Variants of a minibinder against a Lactobacillaceae Dps protein

Target, the ferritin-like DNA-binding protein Dps: MSITPGMHTIAEETVKARQAAAAKQADHDHHVPTAGAMSGHVLANLAVLQRKLAQFSQTLSGPSSDGDRKLLTQLATQAQQHLTVLVADLAAQGEDFPTTTAEFSEYTMLQEDPAFRFWTNDMKLDAVVNDLDTCQLFVSRAIPLANKENKAVLAADMLQLQRWHEQSILHLQTRLGREVTAGRTLLEEDDD

Starting binder, 89 residues: SAAELRILIEVFKIVRDILQKNGVNLTDEVEAELRAEFDKKIAATDDPKEKKLYEKQFRKVLKAARRQYRRYQRGLREQAGGGRGRRRR

This is the structural model for those sequences.
């Protein structure tokens, strides 16, 4: 199959070559921790988090669900906005990043399970706190890499995500009636 | 720090893969599977510094998973009326 009716089409072999080169570079970046590679994990985390937030917001039950639903719906919208910005900036900088469901599943560090649908409202809020804590870990490590590589736009995107994670956690913890650090075992200082 | 980041990613992937395979049920069998994978990875690592990083990250991530599972179990008991079970009237 080869049709080149002028310069407005790209031959299939050129597309395959570009895809192969991108895949090879992505694999290299994954084993060498760069800002681009970390951003791929951050992006996959955002994609899965947005899905979970949307799902959780619609599977709440019992009294006081309206406040929880409002917060989770707001966070789902905000997660989508952050995801859109990150994709646009990665593309504009020529970075490789996950674009398919399979890649999101491969690169995300968040858990997905059909059983989450049946968790209590507080368990869902707590799960989002834990997910944001996980996301924050990767965002926080991406910032110094982006700075070292002189990728100011990417560093700014990660700083905005870092702020958003902290603000979101605060709102969730307020709904849960607990301190901002409660249940966040990934924040705990390891003295071992 | 490059080693710390690489190891963190790898630890998260191991835990994610095993929990995804078994659901969120952190049973004794799932914990044994996690422990076996941790031990295997640490044994395959020559650098003492990296061994310490693996141990540190595994403990941290597993502790978070255990905490999440305990909350899940508590929530299930409450839905089944495990507390009082008396309400309204």
């Amino acid at each position: 199959m080869s049709i080149t009716p002028g310069m407005h089409t790209i031959a299939e072999e050129t597309v395959k070559a570009r895809q192969a080169a991108a895949a090879k570079q992505a694999d290299h970046d994954h084993h060498v921790p760069t800002a681009g590679a970390m951003s791929g994990h951050v992006l996959a985390n955002l994609a899965v988090l947005q899905r979970k937030l949307a799902q959780f917001s619609q599977t709440l039950s019992g009294p006081s669900s309206d406040g929880d639903r409002k917060l989770l719906t707001q966070l789902a919208t905000q997660a989508q906005q952050h995801l859109t910005v990150l994709v646009a900036d990665l593309a504009a900088q020529g970075e490789d990043f996950p674009t398919t469901t399979a890649e999101f599943s491969e690169y995300t560090m968040l858990q997905e399970d059909p059983a989450f649908r049946f968790w209590t409202n507080d368990m869902k809020l707590d799960a989002v706190v834990n997910d944001l804590d996980t996301c924050q870990l990767f965002v926080s490590r991406a910032i110094p890499l982006a700075n070292k590589e002189n990728k100011a736009v990417l560093a700014a995107d990660m700083l905005q995500l870092q702020r958003w994670h902290e603000q979101s956690i605060l709102h969730l913890q307020t709904r849960l009636g607990r301190e901002v650090t409660a249940g966040r075992t990934l924040l705990e200082e390891d003295d071992d | 720090s490059a080693a710390e980041l690489r190891i963190l990613i790898e630890v998260f992937k191991i835990v994610r893969d095993i929990l995804q395979k078994n659901g969120v049920n952190l049973t004794d069998e799932v914990e044994a599977e996690l422990r076996a994978e941790f031990d295997k990875k640490i044994a395959a690592t020559d650098d003492p510094k990296e061994k310490k990083l693996y141990e540190k990250q595994f403990r941290k991530v597993l502790k978070a998973a255990r905490r999440q599972y305990r909350r899940y179990q508590r929530g299930l008991r409450e839905q089944a009326g495990g507390g009082r079970g008396r309400r309204r009237r």

In the starting complex, binder helix 1 lay against a largely nonpolar target surface that included Met38, Met109, Leu137 and Phe138, and the following loop passed target Asp113 and Phe116. Binder helix 3 ran from the target's acidic C-terminal tail to its Trp119 and Met123. All structures and binding changes came from computation on predicted interfaces, not from measurement.

(1) For binder Gln68 to Trp, the model returned essentially unaltered binding. The indole kept the glutamine's contact with target Trp119 and reached Asn130, but several contacts elsewhere were lost, possibly offsetting the gain. The starting binder remained the working design.

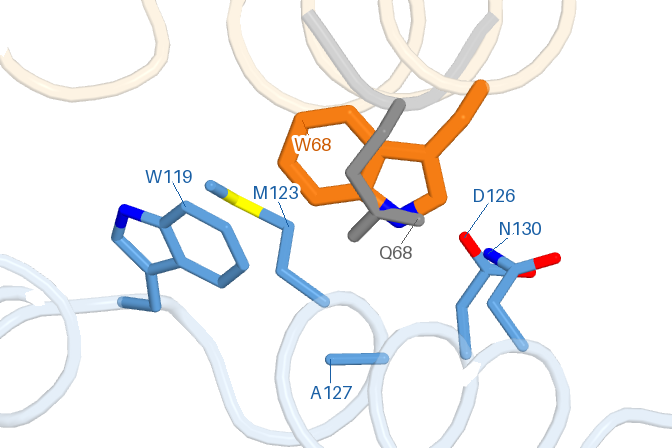
Gln68 (gray) to Trp (orange), with target Trp119, Ala127 and Asn130 in blue. In every panel, a dashed line is a polar contact in that particular model; the text follows the consensus of the predictions, so the two can differ.

(2) With Lys13 to Asp and Lys56 to Asn, predicted affinity fell sharply, and the mutant was dropped. Lys13 had formed a salt bridge with target Glu106, and Lys56 had rested against target Asp190. The mutant could not be placed reliably. Repulsion between the new aspartate and Glu106 was a plausible cause, although neither replacement was tested alone.

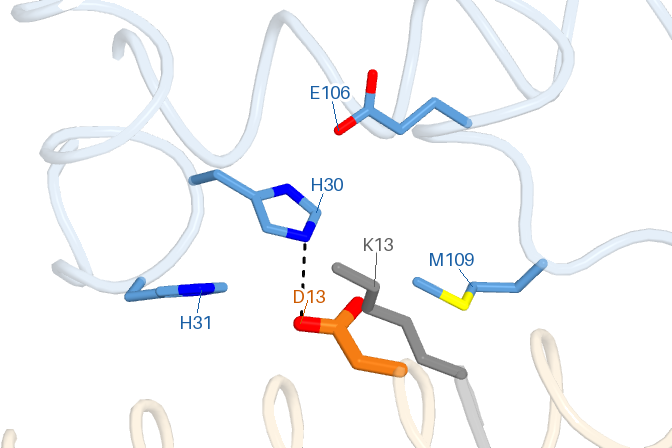
Lys13 to Asp, with target Glu106 and Met109.

(3) Much weaker binding was computed for Phe12 to Glu, Arg59 to Lys and Gln79 to Leu, which were discarded. Phe12 had sat among target Met109, Thr134, Leu137, Phe138 and Leu186. Arg59 had paired with target Asp190 and Asp192, and Gln79 had hydrogen-bonded to the backbone of target Phe118. No dependable complex emerged. Burying a carboxylate in the nonpolar patch was probably costly, though the other replacements may have contributed.

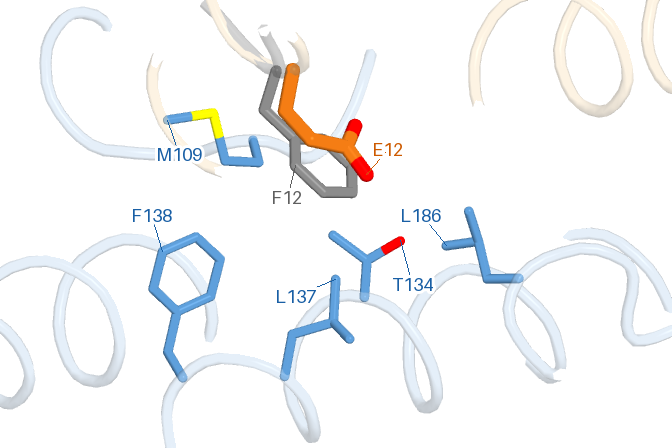
Phe12 to Glu, with target Met109, Leu137 and Phe138.

(4) When Leu5 to Phe was applied, predicted binding stayed about flat, and leucine was retained. Both side chains lay against target Met38 and Arg141. The ring traded target Pro33 for Phe138, apparently an even exchange.

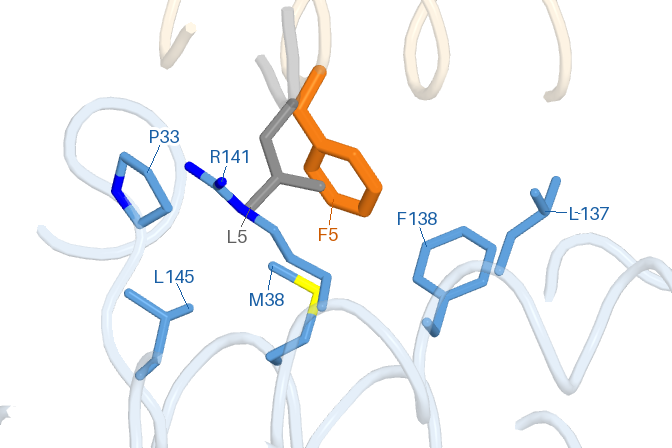
Leu5 to Phe, with target Pro33, Met38, Phe138 and Arg141.

(5) Following Gly23 to His, the binder was predicted to bind much more strongly. The loop glycine had only grazed target Asp113, whereas histidine lay against it and formed a hydrogen bond. Supplying a partner for this carboxylate probably explained the gain. The mutant became the working design.

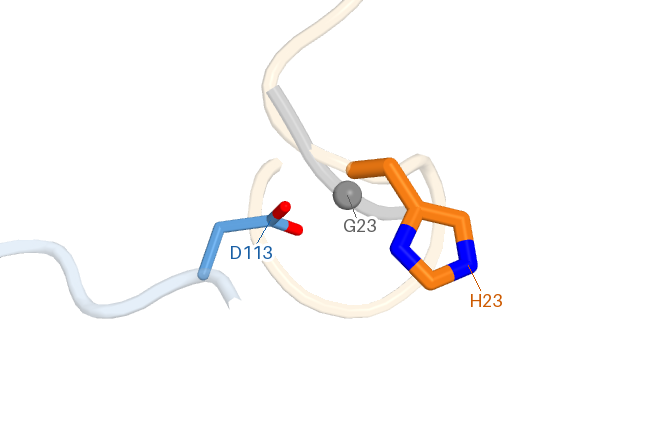
Gly23 to His, with target Asp113.

(6) The model returned improved binding for Phe12 to Met with Tyr72 to Ile, and both were carried forward. Met12 kept target Met109, Leu137 and Phe138 but gave up Thr134 and Leu186, while Ile72 kept target Trp119 and lost Met123. Binder Arg6 and Ile9 gained contacts with target Pro33 and Met38, respectively, although the salt bridge from binder Lys13 disappeared. Flexible methionine may have let helix 1 settle better, but neither replacement could be credited separately.

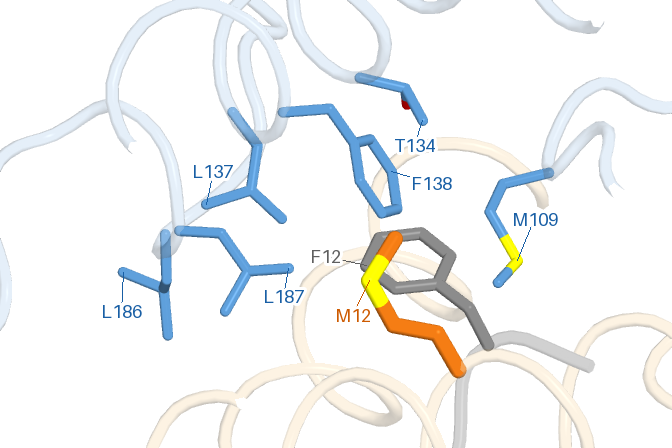
Phe12 to Met, with target Met109, Leu137 and Phe138.

(7) With Arg88 to His, predicted affinity stayed about where it was, and arginine was kept. Histidine gave up salt bridges to target Asp68 and Asp122 and only brushed Ser64. Those bridges, made from a probably mobile binder tail, seemed to contribute little.

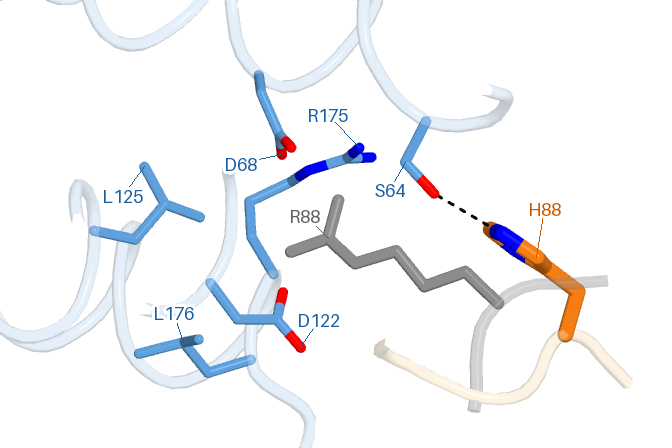
Arg88 to His, with target Ser64, Asp68 and Asp122.

(8) Computed binding was essentially unaltered for Arg87 to Val, which was not adopted. Arginine had scarcely reached target Leu176, and valine made no persistent contact, consistent with a peripheral position.

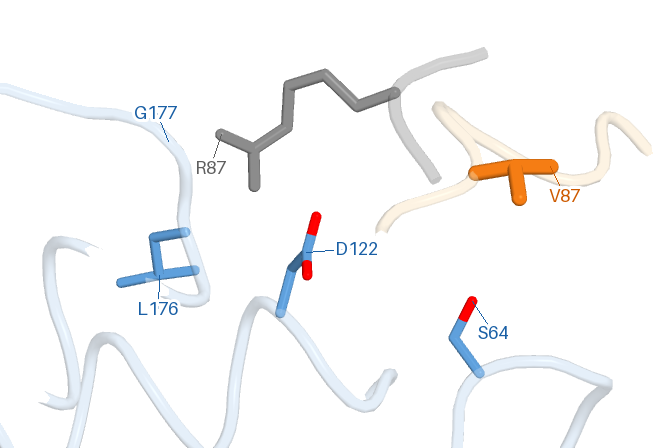
Arg87 to Val, with target Leu176 and Gly177.

(9) When Val24 to Leu, Ala36 to Ser and Gln79 to Met were applied, modelled binding held roughly level. Leucine met the same target residues as valine, Gln111 and Phe116, and binder position 36 stayed off the interface. Met79 remained against target Thr120 but lost the hydrogen bond to the Phe118 backbone, suggesting that this bond was dispensable. The working design was unchanged.

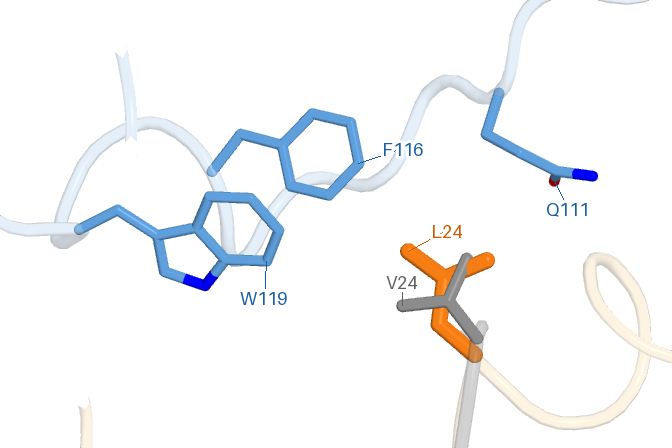
Val24 to Leu, with target Gln111 and Phe116.

(10) Following Leu5 to Phe, Arg16 to Gln and Lys60 to His, the binder was expected to bind about as strongly as before, and none was kept. Arg16 had hydrogen-bonded to the target backbone at Glu106 and Thr108. Glutamine bonded at Leu110 instead, while binder Lys13 took over the vacated sites, perhaps compensating. Phe5 exchanged target Pro33 for Leu137, and binder position 60 remained marginal.

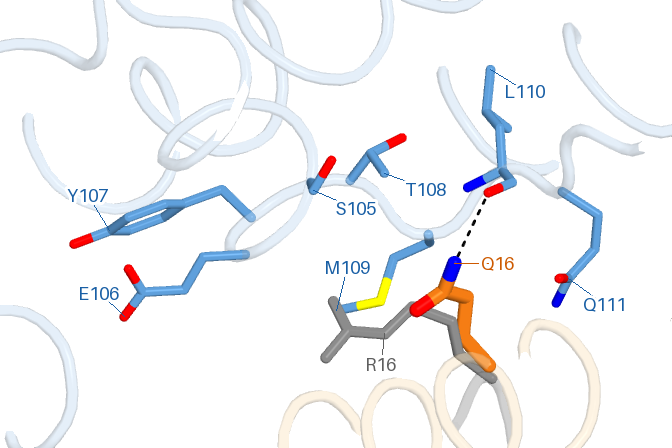
Arg16 to Gln, with target Glu106, Thr108 and Leu110.

(11) For Arg6 to Asn, the model indicated little change in binding, and arginine stayed. Asparagine preserved the contact with target Pro33 and replaced packing against His31 with a hydrogen bond to its backbone, evidently of similar value.

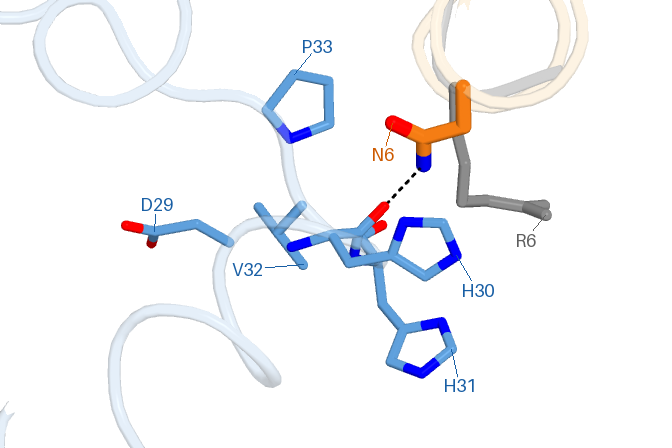
Arg6 to Asn, with target His31 and Pro33.

(12) With Arg16 to Lys, Phe38 to Val and Gln68 to Trp, predicted affinity rose, and this mutant became the working design. Lys16 hydrogen-bonded to the target backbone at Ser105 and Thr108, and binder Lys13 regained its salt bridge with target Glu106. Where Gln68 had touched target Asn130, tryptophan also covered Gln111, Trp119 and Ala127. Binder position 38 had no lasting target contact before or after. Because Trp68 alone had been neutral in mutant 1, any benefit from its broader packing presumably depended on the accompanying or intervening replacements.

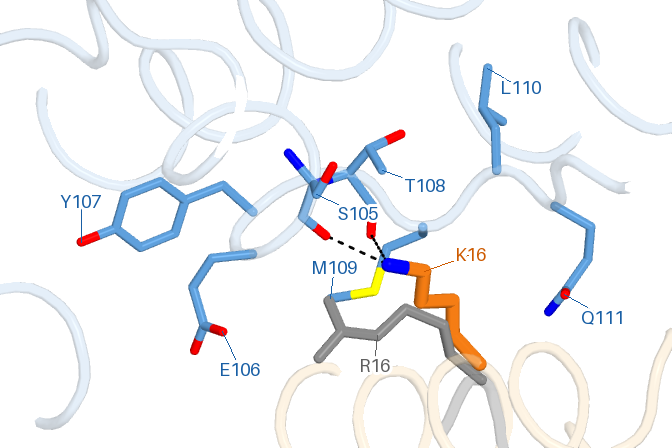
Arg16 to Lys, with target Ser105, Glu106 and Thr108.

(13) Nearly unaltered binding was computed for Leu76 to Glu, which was set aside. Leucine had rested on target Met123, whereas glutamate only skimmed it and Trp119. The site was probably exposed enough to tolerate a charge.

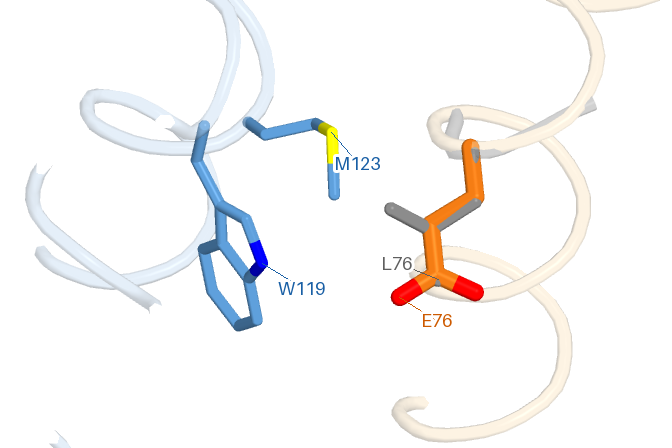
Leu76 to Glu, with target Trp119 and Met123.

(14) When Leu76 to Tyr and Arg89 to His were introduced, predicted binding stayed about flat, and neither was retained. Tyrosine kept target Met123 and added packing and a hydrogen bond with Trp119, while binder residue 89 remained free of stable contacts. The contacts did not explain the absence of a gain.

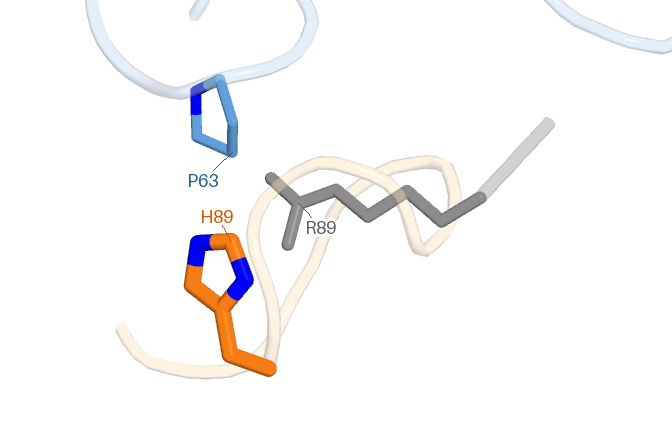
Arg89 to His, with target Pro63 and the old binder overlaid on the new pose.

(15) Following Leu19 to Tyr and Val24 to Gln, the modelled binder bound about as strongly as before. Tyrosine lay more closely against target Gln111 than leucine had, and glutamine added a hydrogen bond to the same residue. Binder His23, however, lost its packing against target Asp113, which may have cancelled these gains. The working design stood.

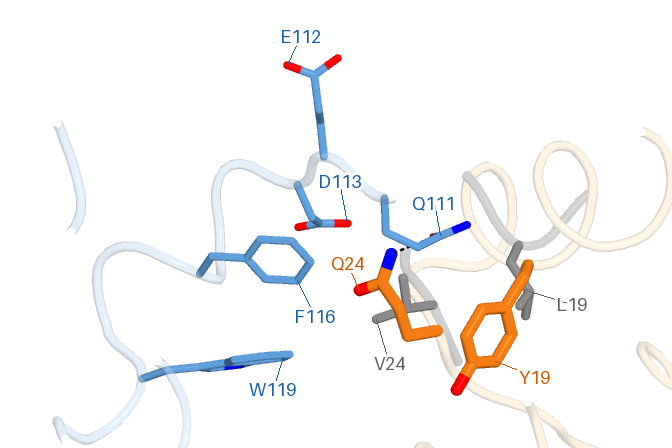
Val24 to Gln and Leu19 to Tyr, with target Gln111, Asp113 and Phe116.

(16) For Lys63 to Leu, Ala64 to Ile and Arg67 to Met, the model returned severely impaired binding, and the mutant was rejected. Lys63 and Arg67 had both formed salt bridges with target Glu188. Their replacements touched the target's tail without pairing with its charge, and the bulkier Ile64 reached target Met109 as well as Leu186. The binder shifted, and its Leu8 and Met12 lost target Leu137. Lost charge pairing, added bulk or both could have been responsible.

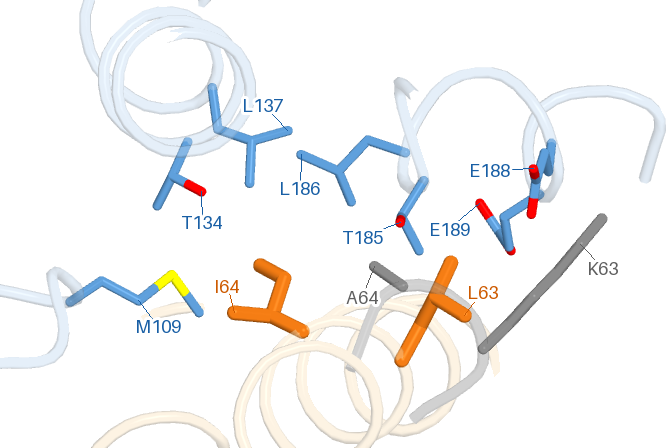
Ala64 to Ile and Lys63 to Leu, with target Met109, Leu186 and Glu188.

(17) With Leu19 to Val, predicted affinity hardly moved, and leucine was kept. Valine made firmer contact with target Gln111, but binder Val24 lost that residue and binder His23 lost packing against target Asp113, suggesting another even trade.

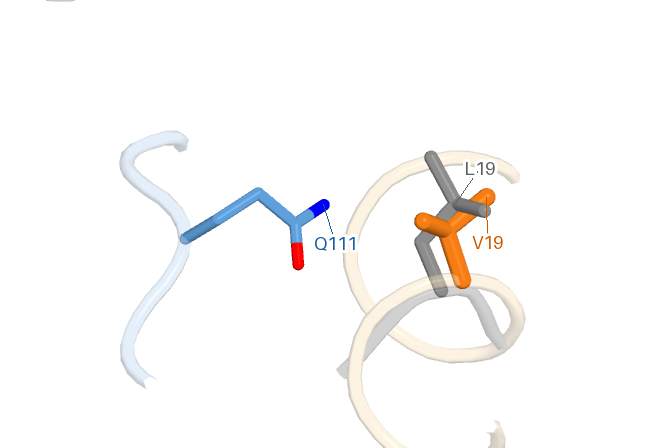
Leu19 to Val, with target Gln111.

(18) Computed binding was about the same for Leu5 to Val, Glu10 to Arg and Arg71 to Lys, so none was adopted. The shorter Val5 lost target Met38, and Arg10 leaned on target His31 where glutamate had grazed His30. Lys71 preserved the salt bridge to target Asp126 and added a hydrogen bond to the Gly183 backbone. Small gains and losses apparently balanced.

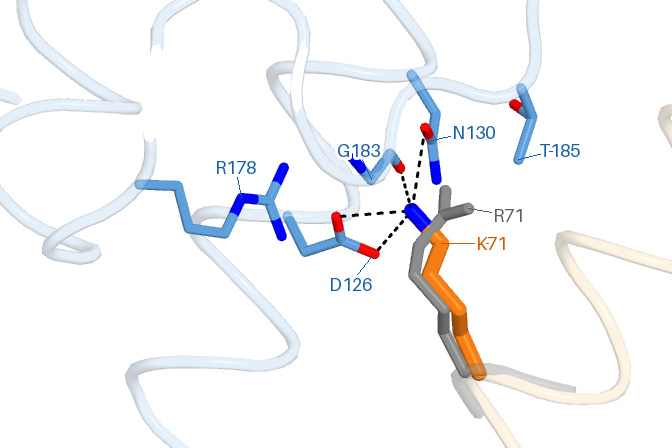
Arg71 to Lys, with target Asp126, Arg178 and Gly183.

The best design was mutant 12, which was predicted to bind far more strongly than the start, with a confidently modelled interface. It carried Phe12 to Met, Arg16 to Lys, Gly23 to His, Phe38 to Val, Gln68 to Trp and Tyr72 to Ile.

Final binder: SAAELRILIEVMKIVKDILQKNHVNLTDEVEAELRAEVDKKIAATDDPKEKKLYEKQFRKVLKAARRWYRRIQRGLREQAGGGRGRRRR

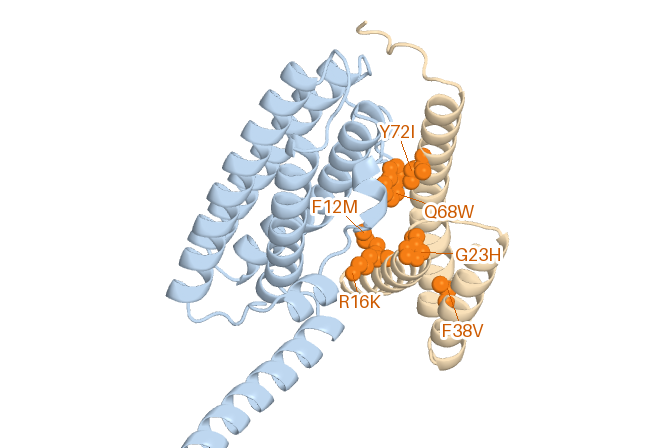
The final complex, with the target pale blue, the binder pale orange and side chains differing from the start as orange spheres.

The predictions favored a nonpolar face on binder helix 1, with Leu5, Leu8, Ile9 and Met12 covering the target surface around Met38, Met109, Leu137 and Phe138. Beside it, they favored hydrogen-bond donors at binder positions 13 and 16, both lysines in the best design, facing target Glu106 and the nearby backbone. The clearest single preference was for histidine over glycine at binder position 23, opposite target Asp113.

On helix 3, the favored design placed basic side chains at positions 56, 63, 67 and 71 against target Asp190, Glu188 and Asp126, and kept a small residue at binder position 64. Its Trp68 and Ile72 lay against target Trp119, although each improved predicted binding only as part of a group. Binder positions 5, 6, 19, 24, 76 and 87 to 89 tolerated the replacements tried without benefit. The features to avoid, each inferred from a mutant with several replacements, were an acidic residue at binder position 12 or 13, and larger or uncharged nonpolar side chains in place of binder Lys63, Ala64 and Arg67, where helix 3 met the target's acidic tail.